The target is an ArsR-family DNA-binding transcriptional regulator.

Target sequence: MRDLAHPDVTEIRLEAVLHALADPQRLEIVRCLAVADREVPCSEVDLAVSKSTITHHYRVLREAGVIRQVYRGTAKMNSLRRDDLDALFPGLLDSVIRAACRRRDVGHPA

Starting nanobody, numbered sequentially rather than by an antibody scheme: EVQLQASGGGLVQAGGSLRLSCAASGRINRFVVPAWFRQAPGKEREFVTAIIIWFGETSYTDSVKGRFTISRDNAKNTVYLEMNSLKPEDTAVYYCATLNYWVDDLEDLPPEDLYWGQGTQVTVSS

A model of the two together, with the target as the first chain:
């Protein structure tokens, strides 16, 4: 059995979520998962960085409670923990997604 | 790049119905604001409807409100245009398009930033 460590809903901390989102590459991952609104393999997110860097970013998001990862065969499938984050921090994820998907350069402050 | 395949066009009598499909492939994370446009012969391409995938918010041009409905099936990376009570004036090539970001005004999507699919012909006979 291959389990990936995820915080329980009660263990998710606002500061950890904000830290996980405070990176251009991780914000791009979140934006891509929001658009798909389903489980997505890591290969569907186009990041111009090394594979080890990609793995690190996904781990940071997972361990903060922003995403859920599960294995489907050999592939890790990713999704946003939308219901959990909405329950804990109403409006936070939607505001981040709305900002990340604005017309201006995605993932950069105005 | 995201690739868009529009289908479902055809010939229908006035008052009839059609359902168009737009399936996204490739870089589907760019399928942020799917939209339908149409172009009648000798006219400019015009906005019909759009949807924001994450929020489900929609907008429609006035001439199709109450007759056309945009919907999504995120599991299939597909949006649909249900067209009811069709009129001869709806005759056009219908194009699926998308932005990889959203704008505040869904009815004013910048055409230079849209990713376009191939068109599908809808012909409404009187």
């Amino acid at each position: 059995m291959r389990d990936l460590a995820h915080p329980d809903v009660t263990e998710i901390r606002l500061e950890a979520v904000l830290h996980a989102l405070a990176d251009p590459q991780r914000l791009e991952i979140v934006r891509c998962l929001a658009v798909a609104d389903r489980e997505v393999p890591c290969s569907e997110v186009d990041l111009a960085v090394s594979k080890s860097t990609i793995t690190h970013h996904y781990r940071v998001l997972r361990e903060a409670g922003v995403i859920r990862q599960v294995y489907r065969g050999t592939a890790k499938m990713n999704s946003l923990r939308r219901d959990d984050l909405d329950a804990l921090f109403p409006g936070l994820l939607d505001s981040v997604i709305r900002a990340a998907c604005r017309r201006r350069d995605v993932g950069h402050p105005a | 790049e995201v690739q868009l395949q529009a289908s479902g066009g055809g010939l229908v009598q006035a008052g009839g119905s059609l359902r168009l499909s737009c399936a996204a492939s490739g870089r589907i994370n760019r399928f942020v604001v799917p939209a339908w446009f149409r172009q009648a012969p000798g006219k400019e391409r015009e906005f019909v409807t759009a949807i924001i995938i994450w929020f489900g918010e929609t907008s429609y041009t006035d001439s199709v409100k109450g007759r056309f409905t945009i919907s999504r099936d995120n599991a299939k990376n597909t949006v649909y245009l249900e067209m009811n009570s069709l009129k001869p004036e709806d005759t056009a090539v219908y194009y699926c398009a998308t932005l990889n970001y959203w704008v505040d005004d869904l009815e004013d999507l910048p055409p230079e930033d849209l990713y376009w699919g191939q068109g599908t012909q809808v012909t409404v006979s009187s």

All structures and binding outcomes here were predicted by computation, and none came from an assay.

## Trial 1: F55->W + Y101->D

Under F55->W + Y101->D, the predicted interface became weaker than in the starting design, which remained the running best. In the binder's CDR2 loop, F55 had rested against target D94 and R98, while Y101 in CDR3 lay against target R103. The variant could not be placed reliably on the target, so its contacts were unknown, and neither mutation could be blamed alone.

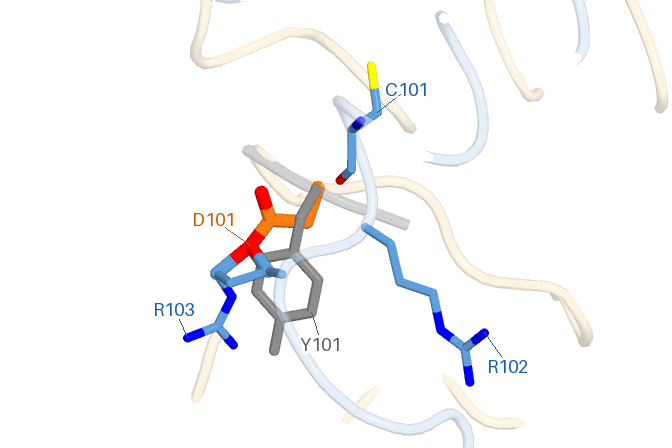
Y101->D beside target C101, R102 and R103, with the old side chain in gray, the new one in orange and target residues in blue. In every panel, a dashed line is a polar contact in that particular model; the text counts only contacts that most of the models share.

## Trial 2: R27->N

Bottom line on R27->N: predicted binding was about the same, and the mutation was not kept. Neither arginine nor asparagine at this CDR1 position made lasting contact with the target, so there was probably little to lose.

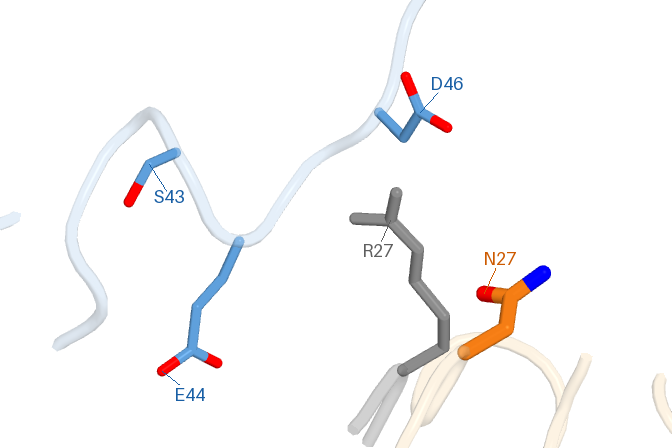
R27->N with target S43, E44 and D46.

## Trial 3: W54->V

The W54->V variant brought no real gain or loss in predicted binding, so tryptophan stayed. In CDR2, W54 had touched target A34, L80, R82, L93 and I97 and formed a hydrogen bond to D94. Valine reached only target A34, V35 and I97. A smaller hydrophobic side chain apparently served this largely nonpolar patch about as well.

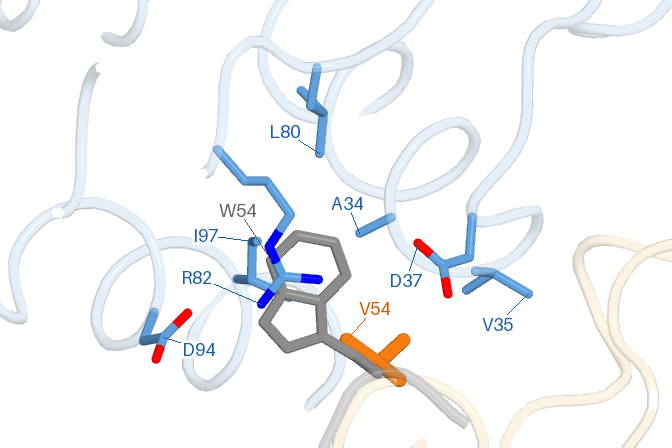
W54->V among target A34, V35, L80, R82, D94 and I97.

## Trial 4: R27->F

Under R27->F, the modelled interface became neither stronger nor weaker, and the running best stood. The phenylalanine reached target D46, where arginine had found no regular partner. A nonpolar ring has little to offer a carboxylate, which may be why the added contact did not help.

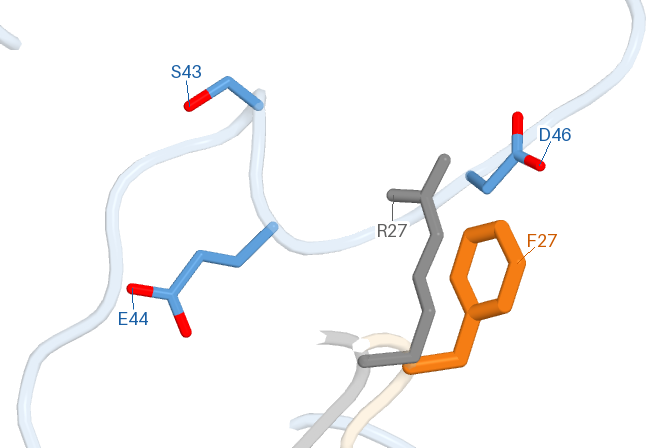
R27->F with target S43, E44 and D46.

## Trial 5: F55->L

Bottom line on F55->L: poorer predicted binding, and the mutation was dropped. The binder's phenylalanine had lain against target D94 and R98, whereas the leucine variant had no dependable binding position. Hydrophobicity alone seemed insufficient here, perhaps because a flat ring fits alongside an arginine better than a branched chain does.

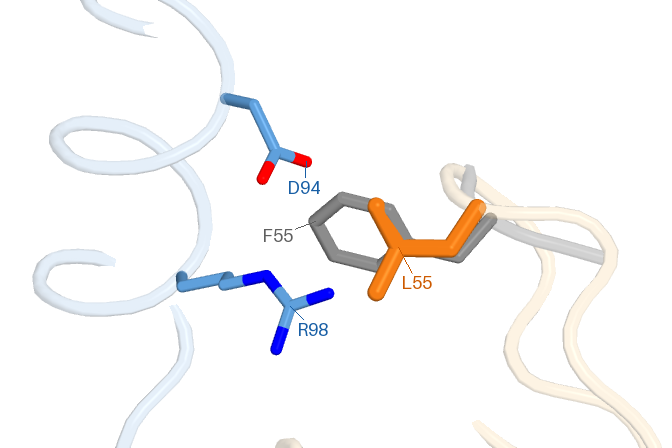
F55->L beside target D94 and R98.

## Trial 6: N29->W

The N29->W variant was a draw in predicted binding and was set aside. Like asparagine, tryptophan at this CDR1 position touched target C32, and it added a backbone hydrogen bond to target R31. Hydrogen bonds also appeared from binder N74 to target R38 and from binder Y101 to target R103. The contacts did not explain why these additions brought no benefit.

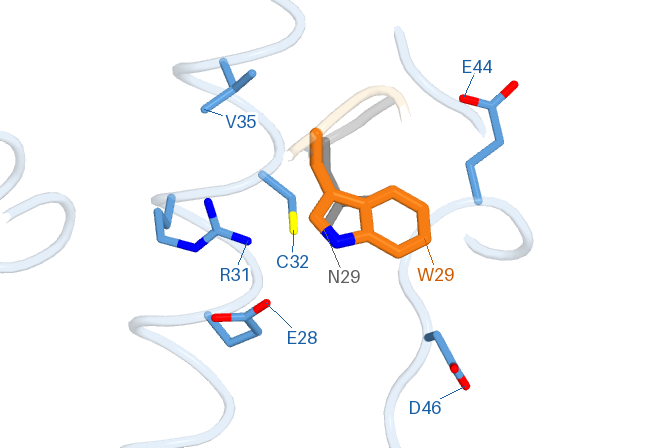
N29->W near target E28, R31, C32 and E44.

## Trial 7: V33->I + W102->Y

Under V33->I + W102->Y, the predicted interface became stronger, and both mutations entered the running best. Binder position 33, in CDR1, had no lasting target contact before or after. In CDR3, Y102 kept tryptophan's contacts with target I97, R98 and C101, including the backbone hydrogen bond with C101, but lost the one with R103.

Elsewhere, binder I28 settled against target C32 and A36, and binder N29 gained a hydrogen bond to target E28. Salt bridges from binder E57 and D104 to target R98 and R102 disappeared, as did a hydrogen bond from binder N74 to target D37. A closer fit of CDR1 may have outweighed those losses, though neither mutation could be credited separately.

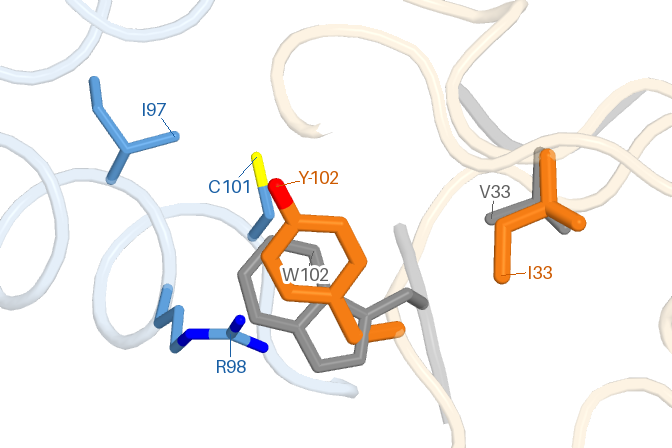
V33->I + W102->Y with target I97, R98 and C101.

## Trial 8: I53->S

Bottom line on I53->S: far poorer predicted binding, so isoleucine stayed. This CDR2 residue had sat against target V35, and with serine the binder found no convincing placement. Shrinking the side chain and making it polar plausibly removed an important hydrophobic contact.

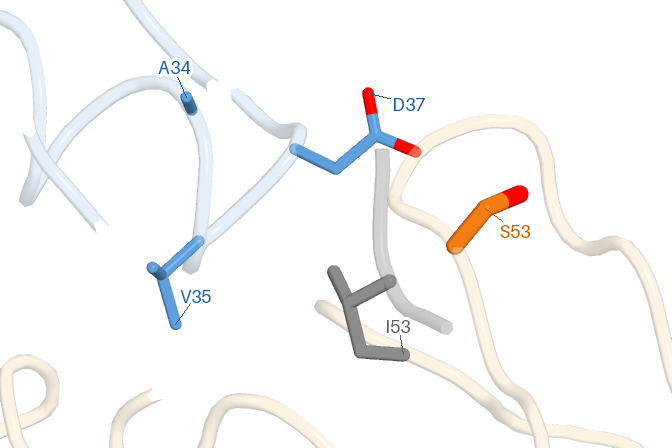
I53->S, laid onto the earlier design's pose, near target A34, V35 and D37.

## Trial 9: W54->Q

The W54->Q variant was one to drop, predicted to bind far worse. Tryptophan had covered the target patch around A34, L80, L93 and I97, with hydrogen bonds to R82 and D94. The glutamine variant gave no trustworthy arrangement to inspect. Since valine had been tolerated in the starting design, polarity seemed a likelier problem than reduced size.

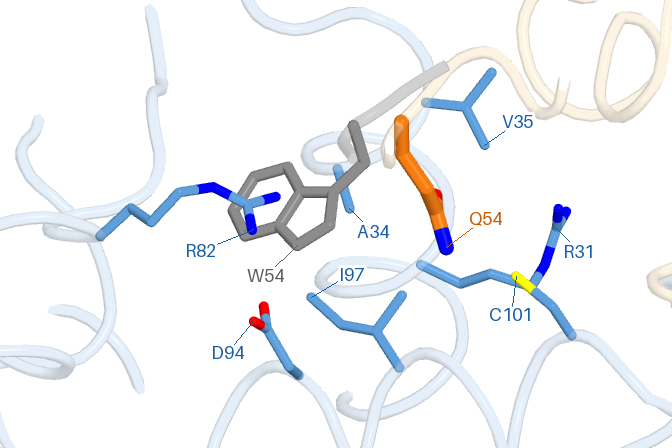
W54->Q with target A34, V35, R82, D94 and I97.

## Trial 10: F55->H + Y101->H

Under F55->H + Y101->H, the computed interface was about as strong as before, and neither mutation was kept. Binder H55 only grazed target R82, D94 and R98, and binder H101 only grazed target C101, R102 and R103, where the original rings had made firmer contact.

The binder also shifted. Its W54 gained target R98 and C101, and its N74 regained a hydrogen bond to target D37, while CDR1 lost contacts with target E28, C32 and A36. These gains and losses may have cancelled out.

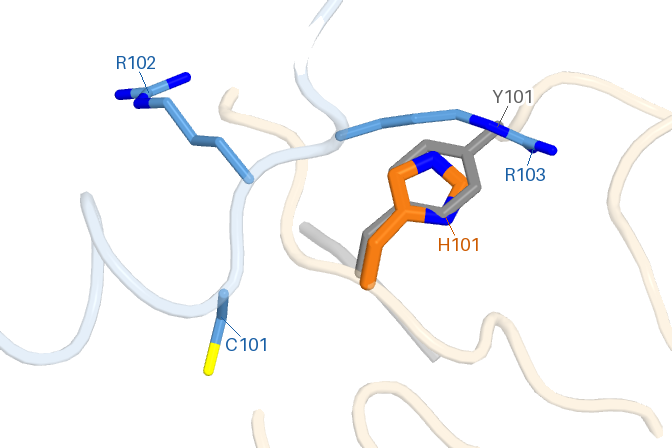
Y101->H beside target C101, R102 and R103.

## Trial 11: W54->G

Bottom line on W54->G: poorer predicted binding, and the running best stood. Glycine kept the backbone hydrogen bond to target R82 but gave up everything the tryptophan side chain had touched. Binder E57 and D104 regained their salt bridges, and binder Y102 swapped its packing against target R98 for a hydrogen bond. These polar contacts apparently could not make up for leaving the nonpolar patch uncovered.

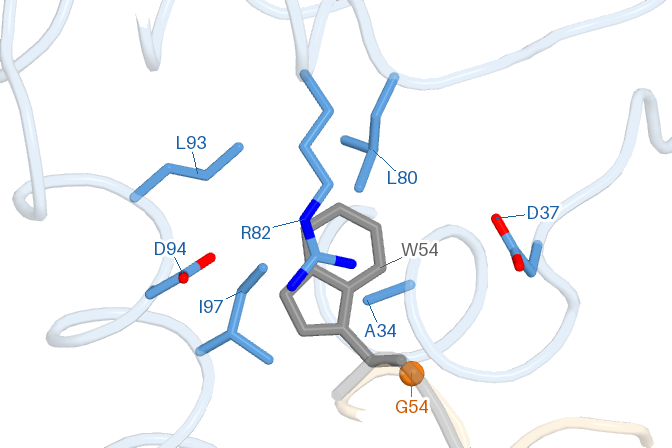
W54->G among target A34, L80, R82, L93, D94 and I97.

## Trial 12: I53->R

The I53->R variant was predicted to bind worse and was discarded. Arginine still touched target V35, added A36 and formed hydrogen bonds to the backbone of both. However, binder N29 lost its hold on target E28 and R31, even as binder N74 and D104 gained contacts. Together with the serine result, this suggested that position 53 suited a compact hydrophobic residue.

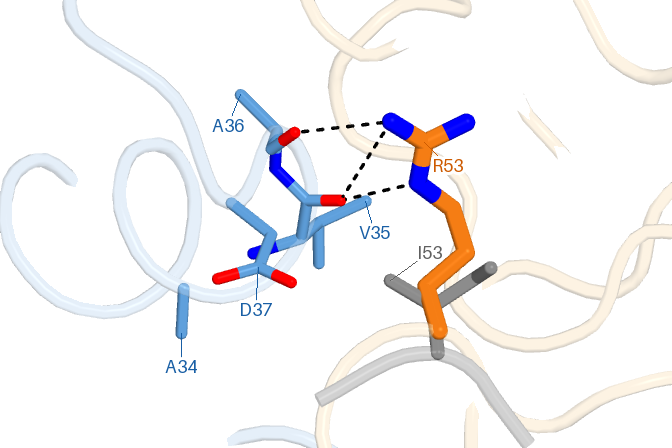
I53->R beside target A34, V35, A36 and D37.

## Trial 13: I28->T

Under I28->T, the predicted interface became neither stronger nor weaker, so isoleucine remained. In CDR1 it had leaned on target C32 and A36, whereas threonine only brushed target V35 and E44. Binder N29 also lost its packing against target R31. New contacts from binder N74 to target D37 and from binder D104 to target R102 may have compensated.

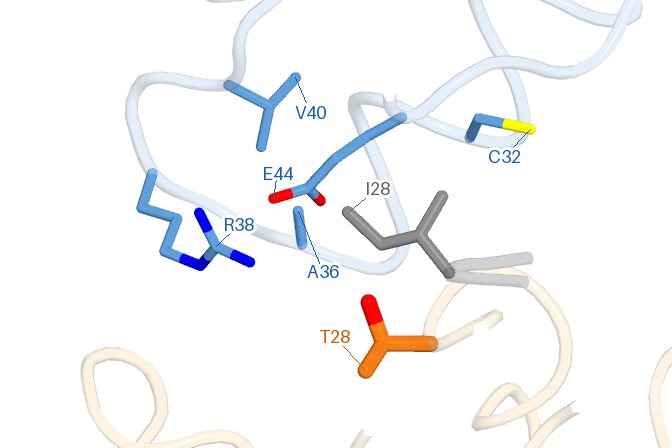
I28->T near target C32, A36 and E44.

## Trial 14: E107->R

Bottom line on E107->R: improved predicted binding, and a new running best. Neither side chain at this CDR3 position held a steady contact with the target, and the only addition was binder Y101 against target V106. Reversing the charge may have altered how the loop sat, but the contacts did not establish a cause.

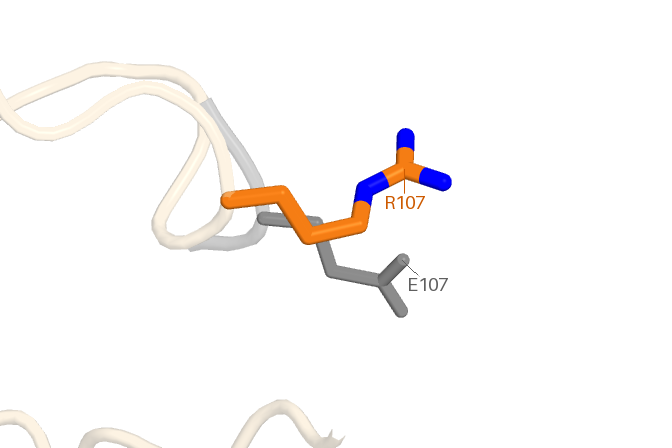
E107->R, with no target residue close enough to be drawn.

## Trial 15: D113->N

The D113->N variant was a drop, with weaker computed binding. In CDR3, D113 had formed a salt bridge with target R103, while asparagine merely skimmed target V106. Because the two side chains are nearly the same size, the missing negative charge was the likely reason.

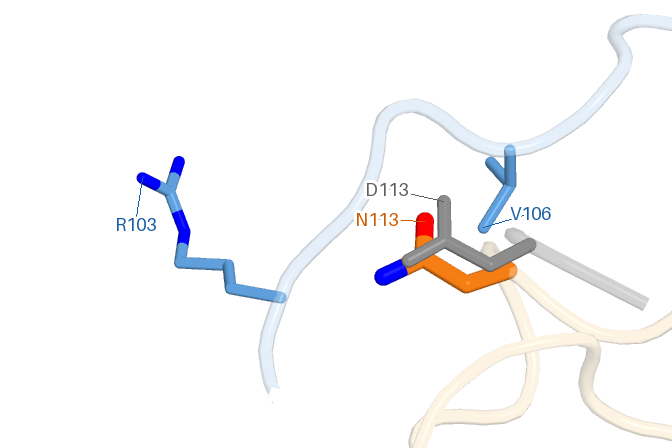
D113->N with target R103 and V106.

## Trial 16: E57->D

Under E57->D, the modelled interface held roughly level, and the mutation was not carried forward. In CDR2, E57 no longer had its original salt bridge to target R98 in the running best. The shorter aspartate found no regular partner either, so one idle acidic residue seemed to have replaced another.

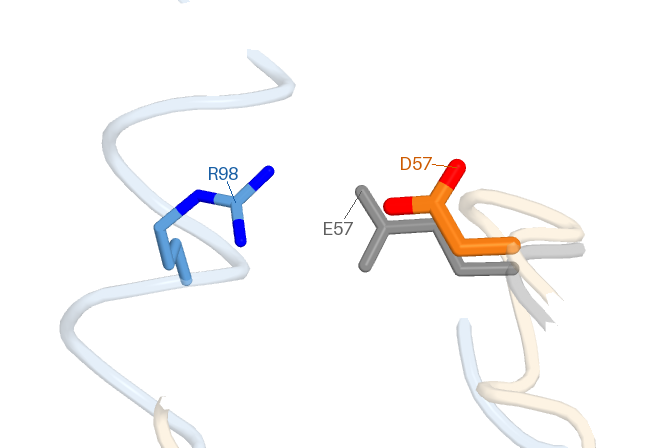
E57->D with target R98.

## Trial 17: N29->L

Bottom line on N29->L: better predicted binding, and leucine joined the running best. It gave up asparagine's hydrogen bond to target E28 and its packing against R31, but kept the backbone hydrogen bond to R31 and the contact with C32. It also reached target A36 and E44.

Elsewhere, binder R72 lost a hydrogen bond to the backbone of target A36, and binder Y101 left target V106. A medium-sized nonpolar side chain probably fitted the surface around target C32 and A36 well. The bulkier tryptophan, tried in an earlier background, had not picked up A36.

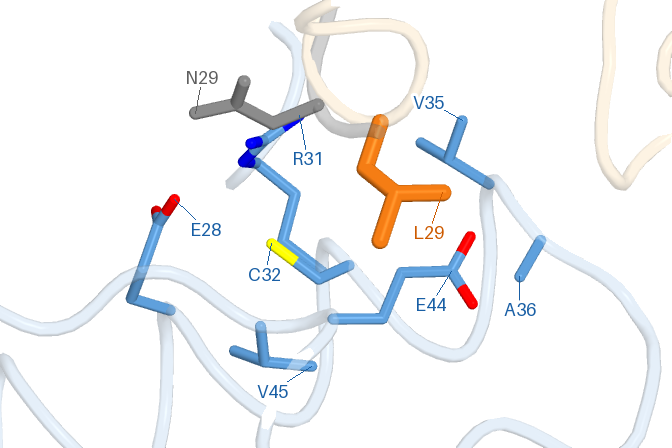
N29->L among target E28, R31, C32, A36 and E44.

## Trial 18: L29->E

The L29->E variant was rejected, with far worse predicted binding. Glutamate retained the backbone hydrogen bond to target R31 and the contact with C32, but lost A36 and E44. Farther away, binder E57 regained its salt bridge, and binder Y101 traded target R103 for a hydrogen bond to R104. A negative charge near target E28 and E44 may have added repulsion to the loss of nonpolar contact.

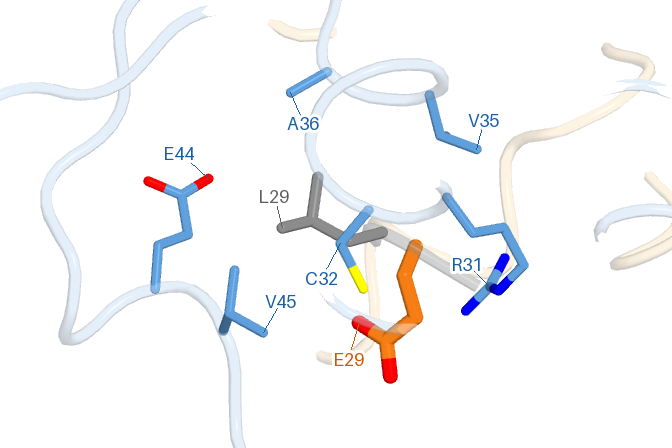
L29->E near target R31, C32, A36 and E44.

## The overall best

The best design carried N29->L + V33->I + W102->Y + E107->R. It was predicted to bind far better than the starting nanobody, and its interface was modelled with confidence.

Final sequence: EVQLQASGGGLVQAGGSLRLSCAASGRILRFVIPAWFRQAPGKEREFVTAIIIWFGETSYTDSVKGRFTISRDNAKNTVYLEMNSLKPEDTAVYYCATLNYYVDDLRDLPPEDLYWGQGTQVTVSS

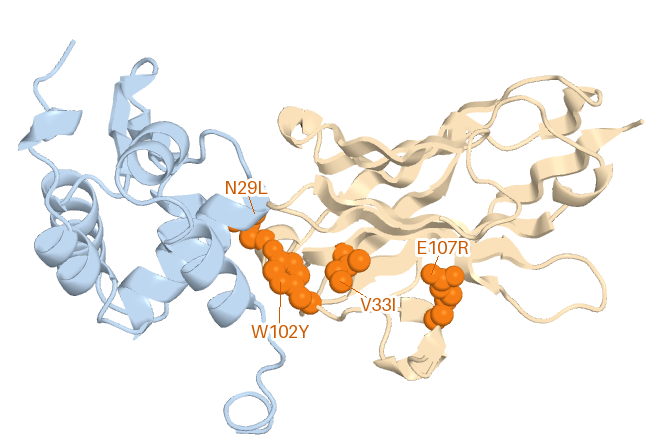
The whole final complex, with the target in pale blue, the binder in pale orange and the side chains that differ from the start as orange spheres.

## What this target wants from a binder

The predictions favored hydrophobic side chains at binder positions 29, 53 and 54: leucine against target C32 and A36, isoleucine against target V35, and tryptophan over target A34, L80, L93 and I97. Valine was also tolerated at 54 in the starting design.

Along the target stretch from D94 to R103, the favored design presented rings at binder positions 55, 101 and 102, although Y102 was only tested together with I33. The predictions also preferred a negative charge at binder 113, near target R103, and arginine at binder 107 for reasons that remained unclear. The binder's framework residues R72, N74 and N77 supplied hydrogen bonds to target V35, D37 and R38, but were never varied.

The choices to avoid, by these predictions, were glutamate at binder position 29, serine or arginine at 53, glutamine or glycine at 54, leucine at 55 and asparagine at 113. Extra hydrogen bonds and salt bridges did not rescue designs that gave up a hydrophobic side chain at 29, 53 or 54.